Student: A phenylalanine on a loop stands out at this site on the ribonuclease P protein component from Candidatus Levybacteria. How does the 74-residue minibinder meet it?

Target: MFKKENRLAAEVKFNNSRSFSTFQFILKIKKNGFLLNRFGIIVSKKISKKAVERNKIKRILRDALVALNKNMTQGYDMLFIARPGIFNETKEKIRQSAEESLVKAGIVNM

Starting binder: MTNNEKALELLKKSKYVDELKEKFKGKSEKEQLGELIGALVFVSDKNGIEFEPMTMEEEMKLFKELLEFLEKNQ

The predicted pose of the binder on its target:
């Protein structure tokens, strides 16, 4: 999915992180102390029972984040948690929401 | 009572509910719902409560409850 060095480790906790919420997802962000950004994406079975749908959303977000990471500040762990509204959104709207959230977080330069 | 319902009750009793009301001004229902979810995540984190995934119906139920609370008195 992501390159190994950009994958969020499963044990990372976000209990003291900054949070941003959009119609499409919740974003949790914290500094990681490393040289690179790491990303995780959760799409719960509760918001979609169809693995095809969940995997499609994961791919849309991954592709957007890979592109955005070229111009991001490095050294952050980021967790995207899909909300149910994401399944009614276009790929372009999901990408736009991800960019806007990261700009608000001060991580993407406009 | 679900974890997210507990978080909503804690939010209603906190100073953060007034901040949320201010954030609602000039925003669409869709945007307001987003602000509510963000506030619930924040309150959950502060209180050691695990935020739970919700269906759209569950989100709208909590949103309606919050709106009724805000309308009642501020």
């Amino acid at each position: 999915m992501f390159k190994k060095e950009n994958r969020l480790a499963a044990e990372v906790k976000f209990n003291n992180s900054r949070s941003f919420s959009t119609f499409q997802f919740i974003l949790k962000i914290k500094k990681n102390g490393f040289l690179l950004n790491r990303f995780g994406i959760i799409v719960s079975k509760k918001i979609s029972k169809k693995a095809v749908e969940r995997n499609k959303i994961k791919r849309i977000l991954r592709d957007a984040l890979v592109a955005l990471n070229k111009n991001m500040t490095q050294g952050y762990d980021m967790l995207f948690i899909a909300r149910p509204g994401i399944f009614n959104e276009t790929k372009e709207k999901i990408r736009q929401s991800a960019e806007e959230s990261l700009v608000k977080a001060g991580i993407v330069n406009m | 009572m679900t974890n997210n319902e507990k978080a909503l009750e804690l939010l209603k009793k906190s100073k953060y509910v007034d901040e949320l009301k201010e954030k609602f001004k000039g925003k669409s229902e869709k945007e307001q719902l987003g602000e509510l979810i963000g506030a619930l995540v924040f309150v959950s984190d502060k209180n050691g409560i695990e935020f739970e995934p919700m269906t759209m119906e569950e989100e709208m139920k909590l949103f309606k409850e919050l709106l009724e609370f805000l309308e009642k008195n501020q």

Tutor: That is target F23, contacted by binder K30 and M56. Binder I37, V41 and F51 gather on target I26, in a strand. Binder K30, D45, E58 and E59 form salt bridges with target E89, K28, K46 and R83, respectively. All structures and binding outcomes here are computed predictions, not measurements. Each variant is built on and compared with the reference, the best binder so far.

Student: Up, down or flat: how do K30->M, I37->L, D45->G and P53->L together affect binding?

Tutor: Far down, in the prediction. The helix 3 substitutions remove the charges that pair with target E89 and K28, while the loop loses its proline against target S44. No reliable pose emerges, and no single substitution can be blamed.

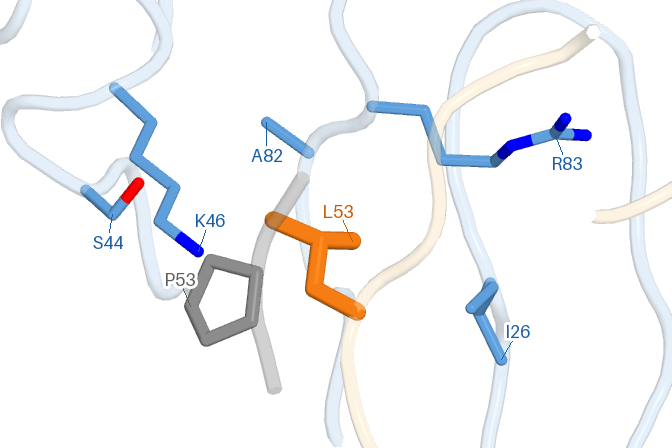
P53->L near target S44 and K46, with the old side chain gray, the new one orange and target residues blue. Here and below, any dashes link polar atoms that lie close in one sampled model; the text counts only contacts that most of the models share.

Student: How does K30->L with P53->Y, T55->F and E59->Q stack up against the reference?

Tutor: It is predicted to fall far behind, with no dependable placement. Aromatic rings may crowd the loop beside target S44 and K46, and the charged partners of target E89 and R83 are gone too.

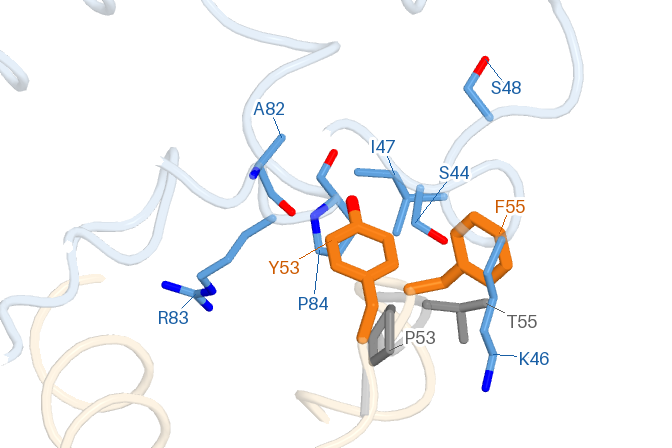
P53->Y and T55->F, overlaid on the earlier pose, near target S44, K46 and I47.

Student: What is the verdict on I37->D alone?

Tutor: Strongly detrimental to predicted binding. Binder I37, in helix 3, lies against target I26 and R83, and with aspartate the pose becomes uncertain. Burying a charge beside I26 probably costs more than the arginine can repay.

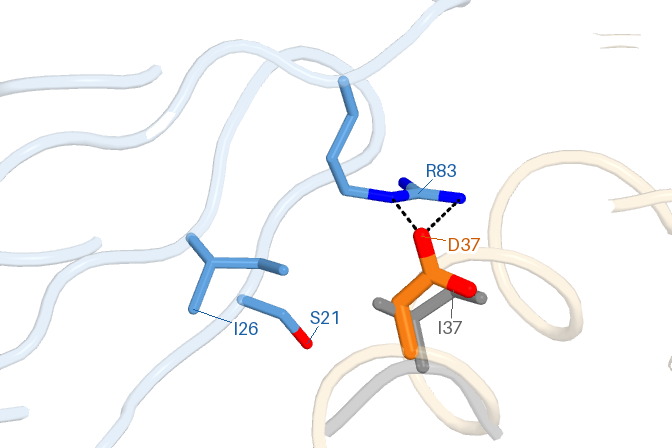
I37->D near target S21, I26 and R83.

Student: Which way does affinity move with P53->V?

Tutor: Upward, as modelled, so this becomes the reference. The loop valine keeps the contact with target S44 and adds target I47. That hydrophobic contact seems to outweigh losing the backbone hydrogen bond to target K46 and binder K30's salt bridge with target E89.

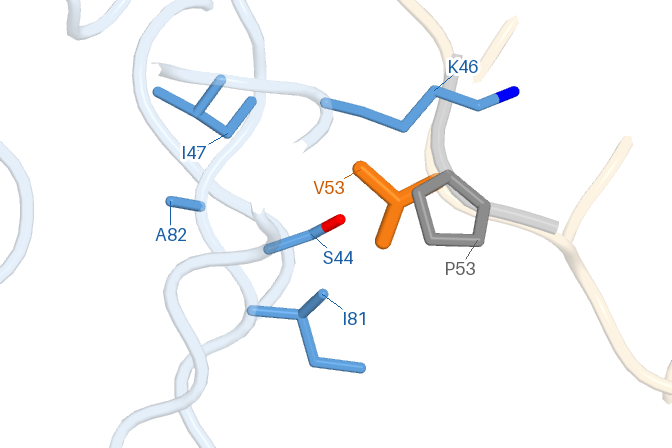
P53->V near target S44, K46 and I47.

Student: Is binding up, down or flat with G38->Y?

Tutor: Down, by the prediction. The helix 3 glycine only grazes target S21, whereas tyrosine rests on target S19. The added contact does not explain the decline, though the ring may fit awkwardly.

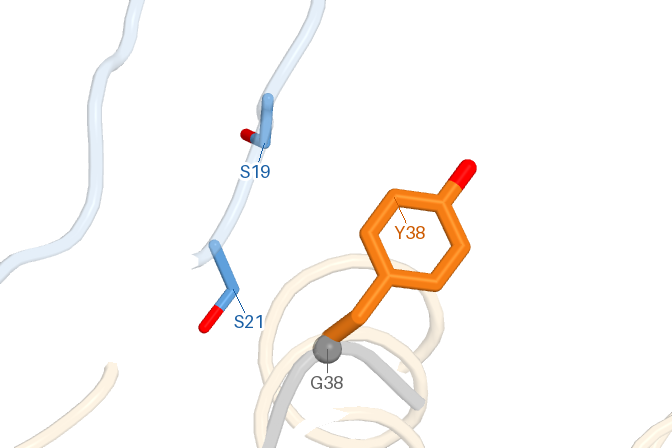
G38->Y near target S19 and S21.

Student: How does K30->D with G38->A, E52->G and V53->F compare with the reference?

Tutor: Far behind in predicted binding, and without a convincing pose. Aspartate could repel target E89, and phenylalanine may overfill the valine's place by target S44 and I47, but these effects cannot be separated.

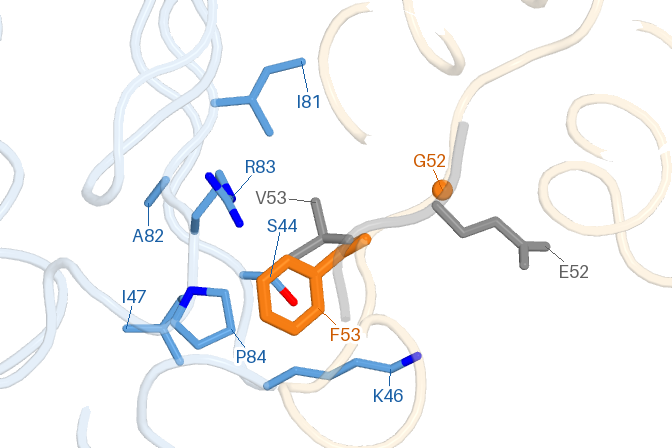
V53->F and E52->G near target S44, K46 and I47.

Student: And the verdict on D45->E?

Tutor: Detrimental, as computed. Either acid reaches from helix 3 to pair with target K28. Elsewhere, binder K30 regains target E89, and binder V53 gains a backbone hydrogen bond to target K46 but leaves target I47. This hints again that the I47 contact matters.

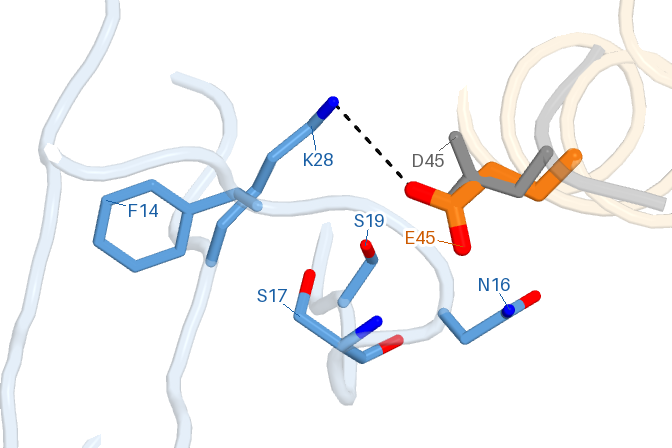
D45->E near target F14, N16 and K28.

Student: Where does D45->N take affinity?

Tutor: Downward, in the prediction. The salt bridge with target K28 gives way to a hydrogen bond with the backbone of target N15. Since glutamate also falls short, both aspartate's charge and its length appear useful.

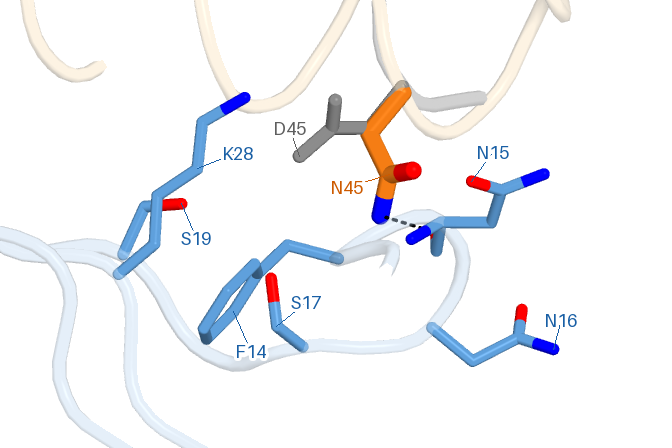
D45->N near target N15 and K28.

Student: Up, down or flat for V41->D, F51->P, M54->R and E59->D together?

Tutor: Predicted binding goes far down, and the binder has no clear placement. Binder V41 in helix 3 and F51 in the loop both cover target I26 in the reference, and aspartate and proline are probably poor replacements. The new loop arginine could also repel target K46, while the shorter acid in helix 4 may miss target R83.

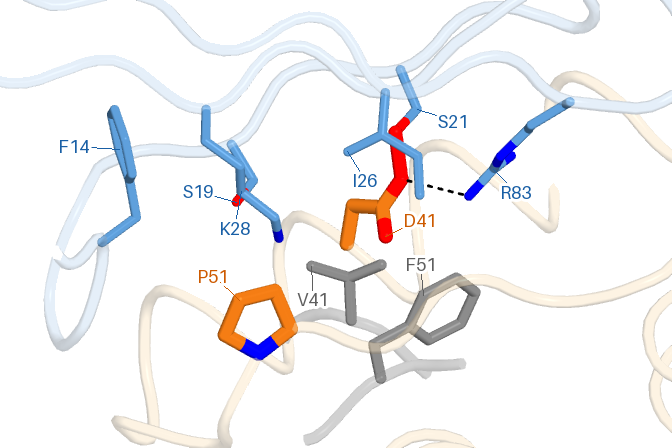
V41->D and F51->P near target F14, I26 and K28.

Student: How does L10->E with L36->F, K46->E and V53->D, all on the binder, fare against the reference?

Tutor: It is expected to trail far behind, with no trustworthy pose. Of these positions, only V53 has steady target contacts, and aspartate would put a charge beside the nonpolar target I47. The others, in helices 1 and 3, might affect the binder's own fold, so the cause remains open.

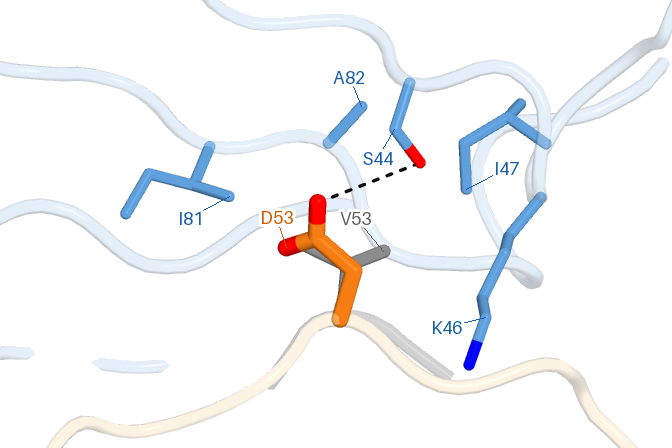
V53->D near target S44, K46 and I47.

Student: Verdict on M56->I?

Tutor: Detrimental to predicted binding. Methionine, in helix 4, spans target F23 and P84, while isoleucine holds only P84. Both are hydrophobic, but the shorter, branched side chain probably cannot reach the ring.

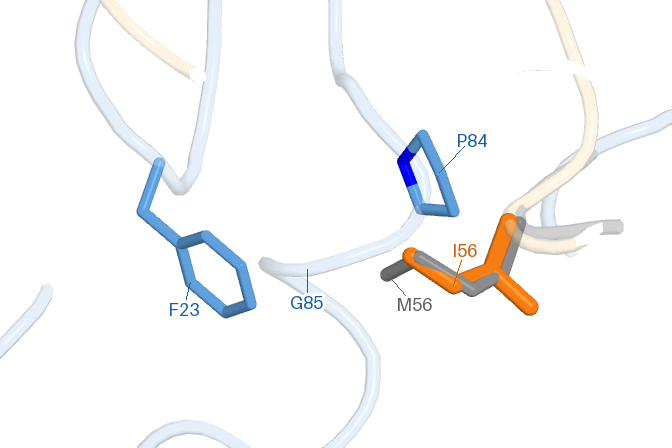
M56->I near target F23, P84 and G85.

Student: In which direction does affinity move with I37->R?

Tutor: Sharply downward, as modelled. Isoleucine sits against target I26 and R83, but the arginine variant cannot be placed with confidence. Its long, positive side chain may crowd the first and repel the second. With either charge doing badly, this position seems to need a nonpolar side chain.

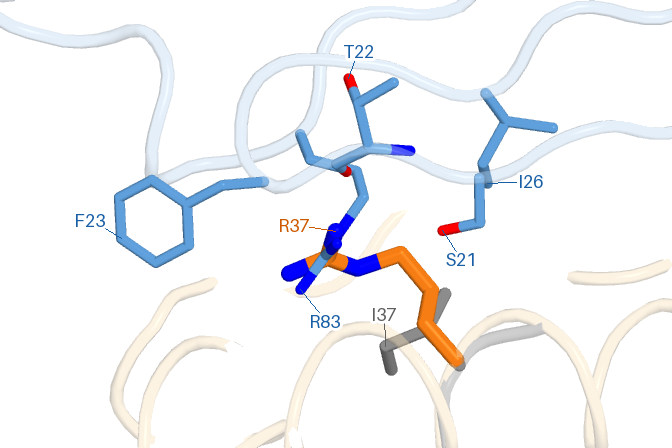
I37->R, overlaid on the earlier pose, near target F23, I26 and R83.

Student: Does E58->R send binding up or down, or leave it flat?

Tutor: Down, in the prediction. The helix 4 glutamate forms a salt bridge with target K46, whereas arginine finds no lasting partner on the target. Reversing the charge removes an attraction and may add a repulsion.

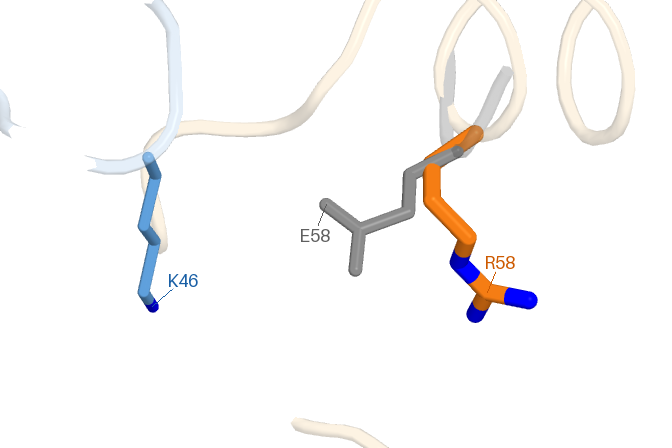
E58->R near target K46.

Student: How does K30->L on its own measure up to the reference?

Tutor: It falls behind in computed binding. Lysine and leucine both lean on target F23, and this reference already lacks the bridge to target E89, so the contacts do not explain the loss. A positive charge near E89 may help even without a steady pairing.

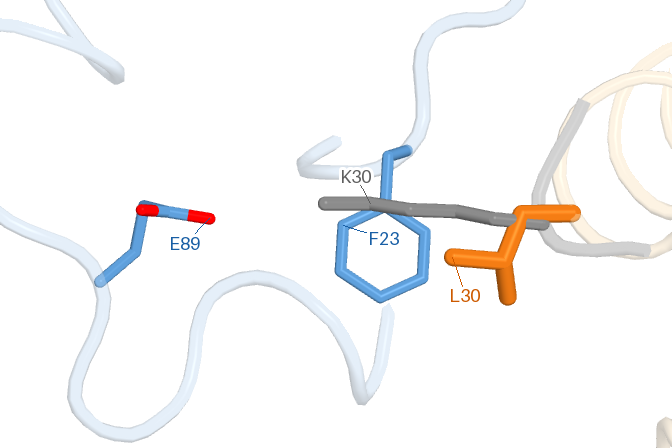
K30->L near target F23 and E89.

Student: What is the verdict on T55->E?

Tutor: Detrimental, as predicted. The loop threonine rests against target K46, and glutamate does the same without forming a salt bridge. The contacts leave the decline unexplained, but they show that an acid placed beside a lysine does not always pair with it.

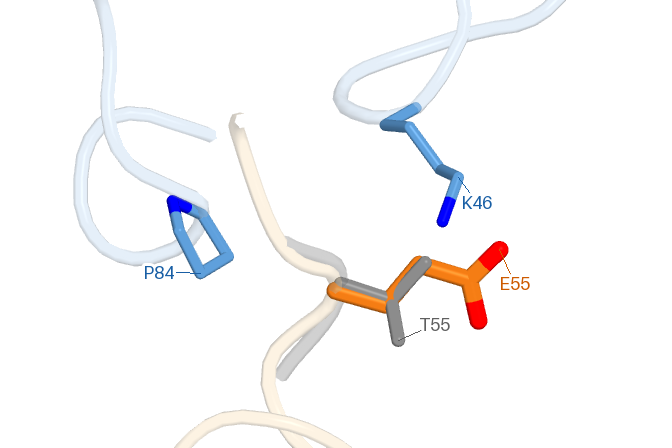
T55->E near target K46 and P84.

Student: Which way does affinity go with G34->A?

Tutor: Strongly upward in the prediction, making this the reference, with V53 retained. Glycine, in helix 3, only brushes target S21 and R83. Alanine packs against target T22 and makes a backbone hydrogen bond to S21, as this position does in the starting binder. Its methyl group probably fills a small gap, and alanine also tends to steady a helix.

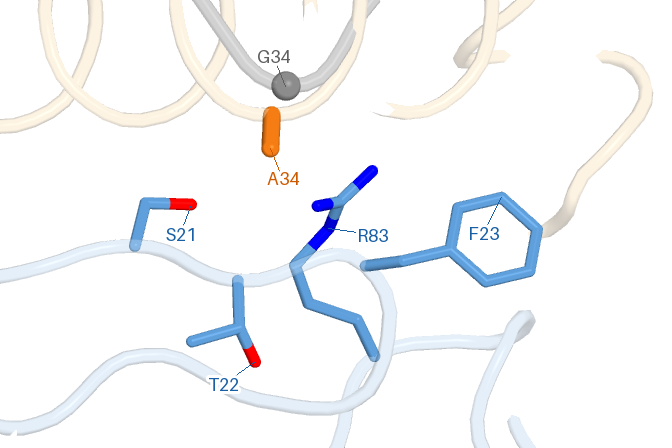
G34->A near target S21, T22, F23 and R83.

Student: Up, down or flat with A34->Y, I37->H, D45->T and E58->R?

Tutor: Far down, as computed, and the pose is unreliable. Tyrosine may be too large for the space by target S21 and T22, and histidine brings polarity to target I26. The acids that pair with target K28 and K46 are also removed. E58->R is unfavorable by itself, but its share of this loss is unknown.

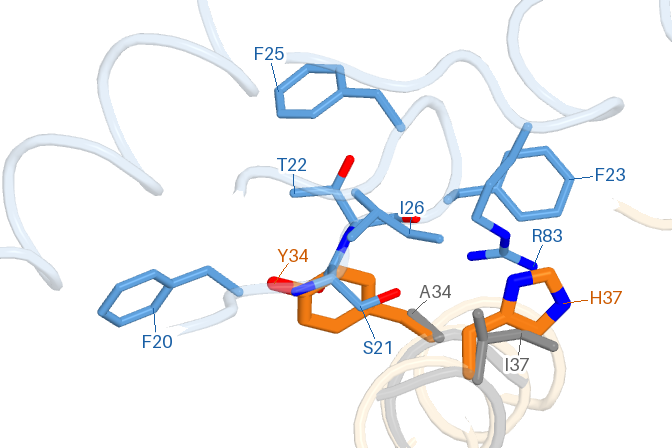
A34->Y and I37->H, overlaid on the earlier pose, near target S21, T22, I26 and R83.

Student: How does L10->E with K30->R, A34->V and K64->R stack up against the reference?

Tutor: It comes out ahead in predicted binding and becomes the reference. Binder R30 stays on target F23 and restores the salt bridge with target E89. Binder V34 keeps the backbone hydrogen bond and extends its packing from target T22 to S21 and F23. Binder positions 10 and 64, in helices 1 and 4, make no steady target contact before or after. The helix 3 pair is thus the likelier source of the gain, though no substitution is isolated.

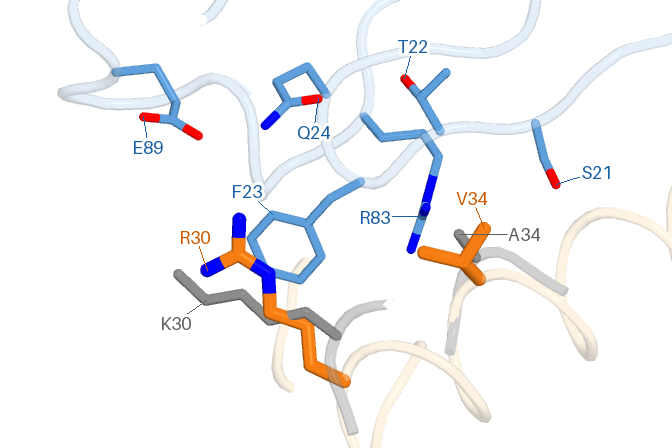
A34->V and K30->R near target S21, T22, F23 and E89.

Student: And the verdict on R30->E with V41->A, E58->D and E59->D?

Tutor: Severely detrimental in the prediction, with no credible pose. Glutamate would face the like charge of target E89, and alanine offers less surface to target I26. The shortened helix 4 acids may also struggle to reach target K46 and R83. Any of these could contribute.

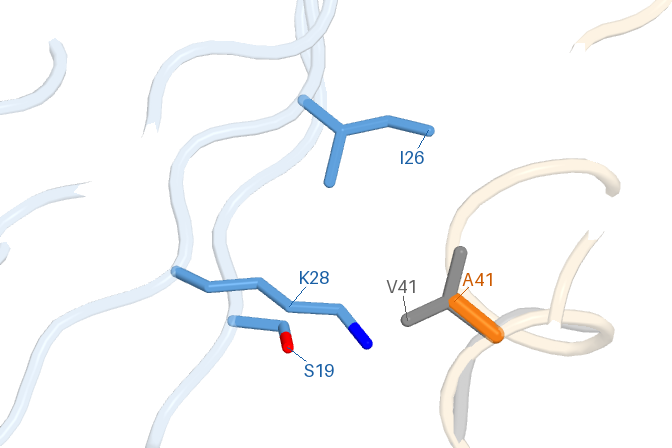
V41->A, overlaid on the earlier pose, near target S19, I26 and K28.

Student: Which binder is best overall?

Tutor: The one carrying L10->E, K30->R, G34->V, P53->V and K64->R relative to the start. It is predicted to bind far better than the starting binder, and its interface is modelled with confidence.

Final binder: MTNNEKALEELKKSKYVDELKEKFKGKSEREQLVELIGALVFVSDKNGIEFEVMTMEEEMKLFRELLEFLEKNQ

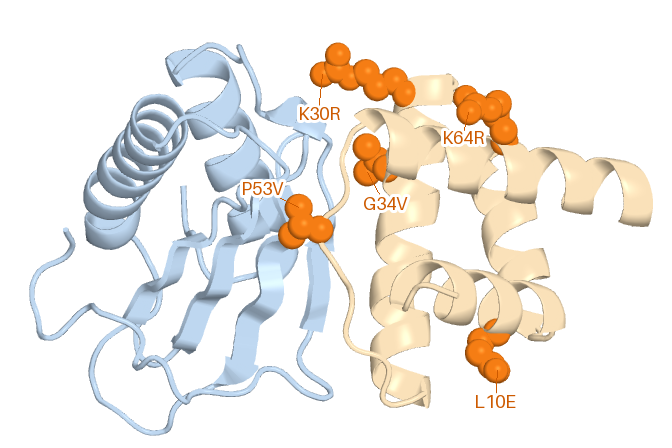
The whole final complex, with the target pale blue, the binder pale orange and the side chains that differ from the start as orange spheres.

Student: So what does this target want from a binder?

Tutor: The predictions favor a nonpolar center, with binder I37, V41 and F51 around target I26, and the long methionine at 56 spanning target F23 and P84. They prefer a compact side chain, alanine or valine, at binder position 34 against target S21 and T22, and a valine at 53 that reaches target I47.

Around that center they favor complementary charges: binder R30 for target E89, D45 for target K28, E58 for target K46 and E59 for target R83. Length appears to count too, since aspartate does better than glutamate at 45.

Among single substitutions, they weigh most heavily against a charge at binder position 37. They also disfavor leucine at 30, tyrosine at 38, asparagine at 45, glutamate at 55, isoleucine at 56 and arginine at 58. Aromatic rings at 34 or 53 and acids at 30 look risky as well, though that evidence comes only from variants with several substitutions.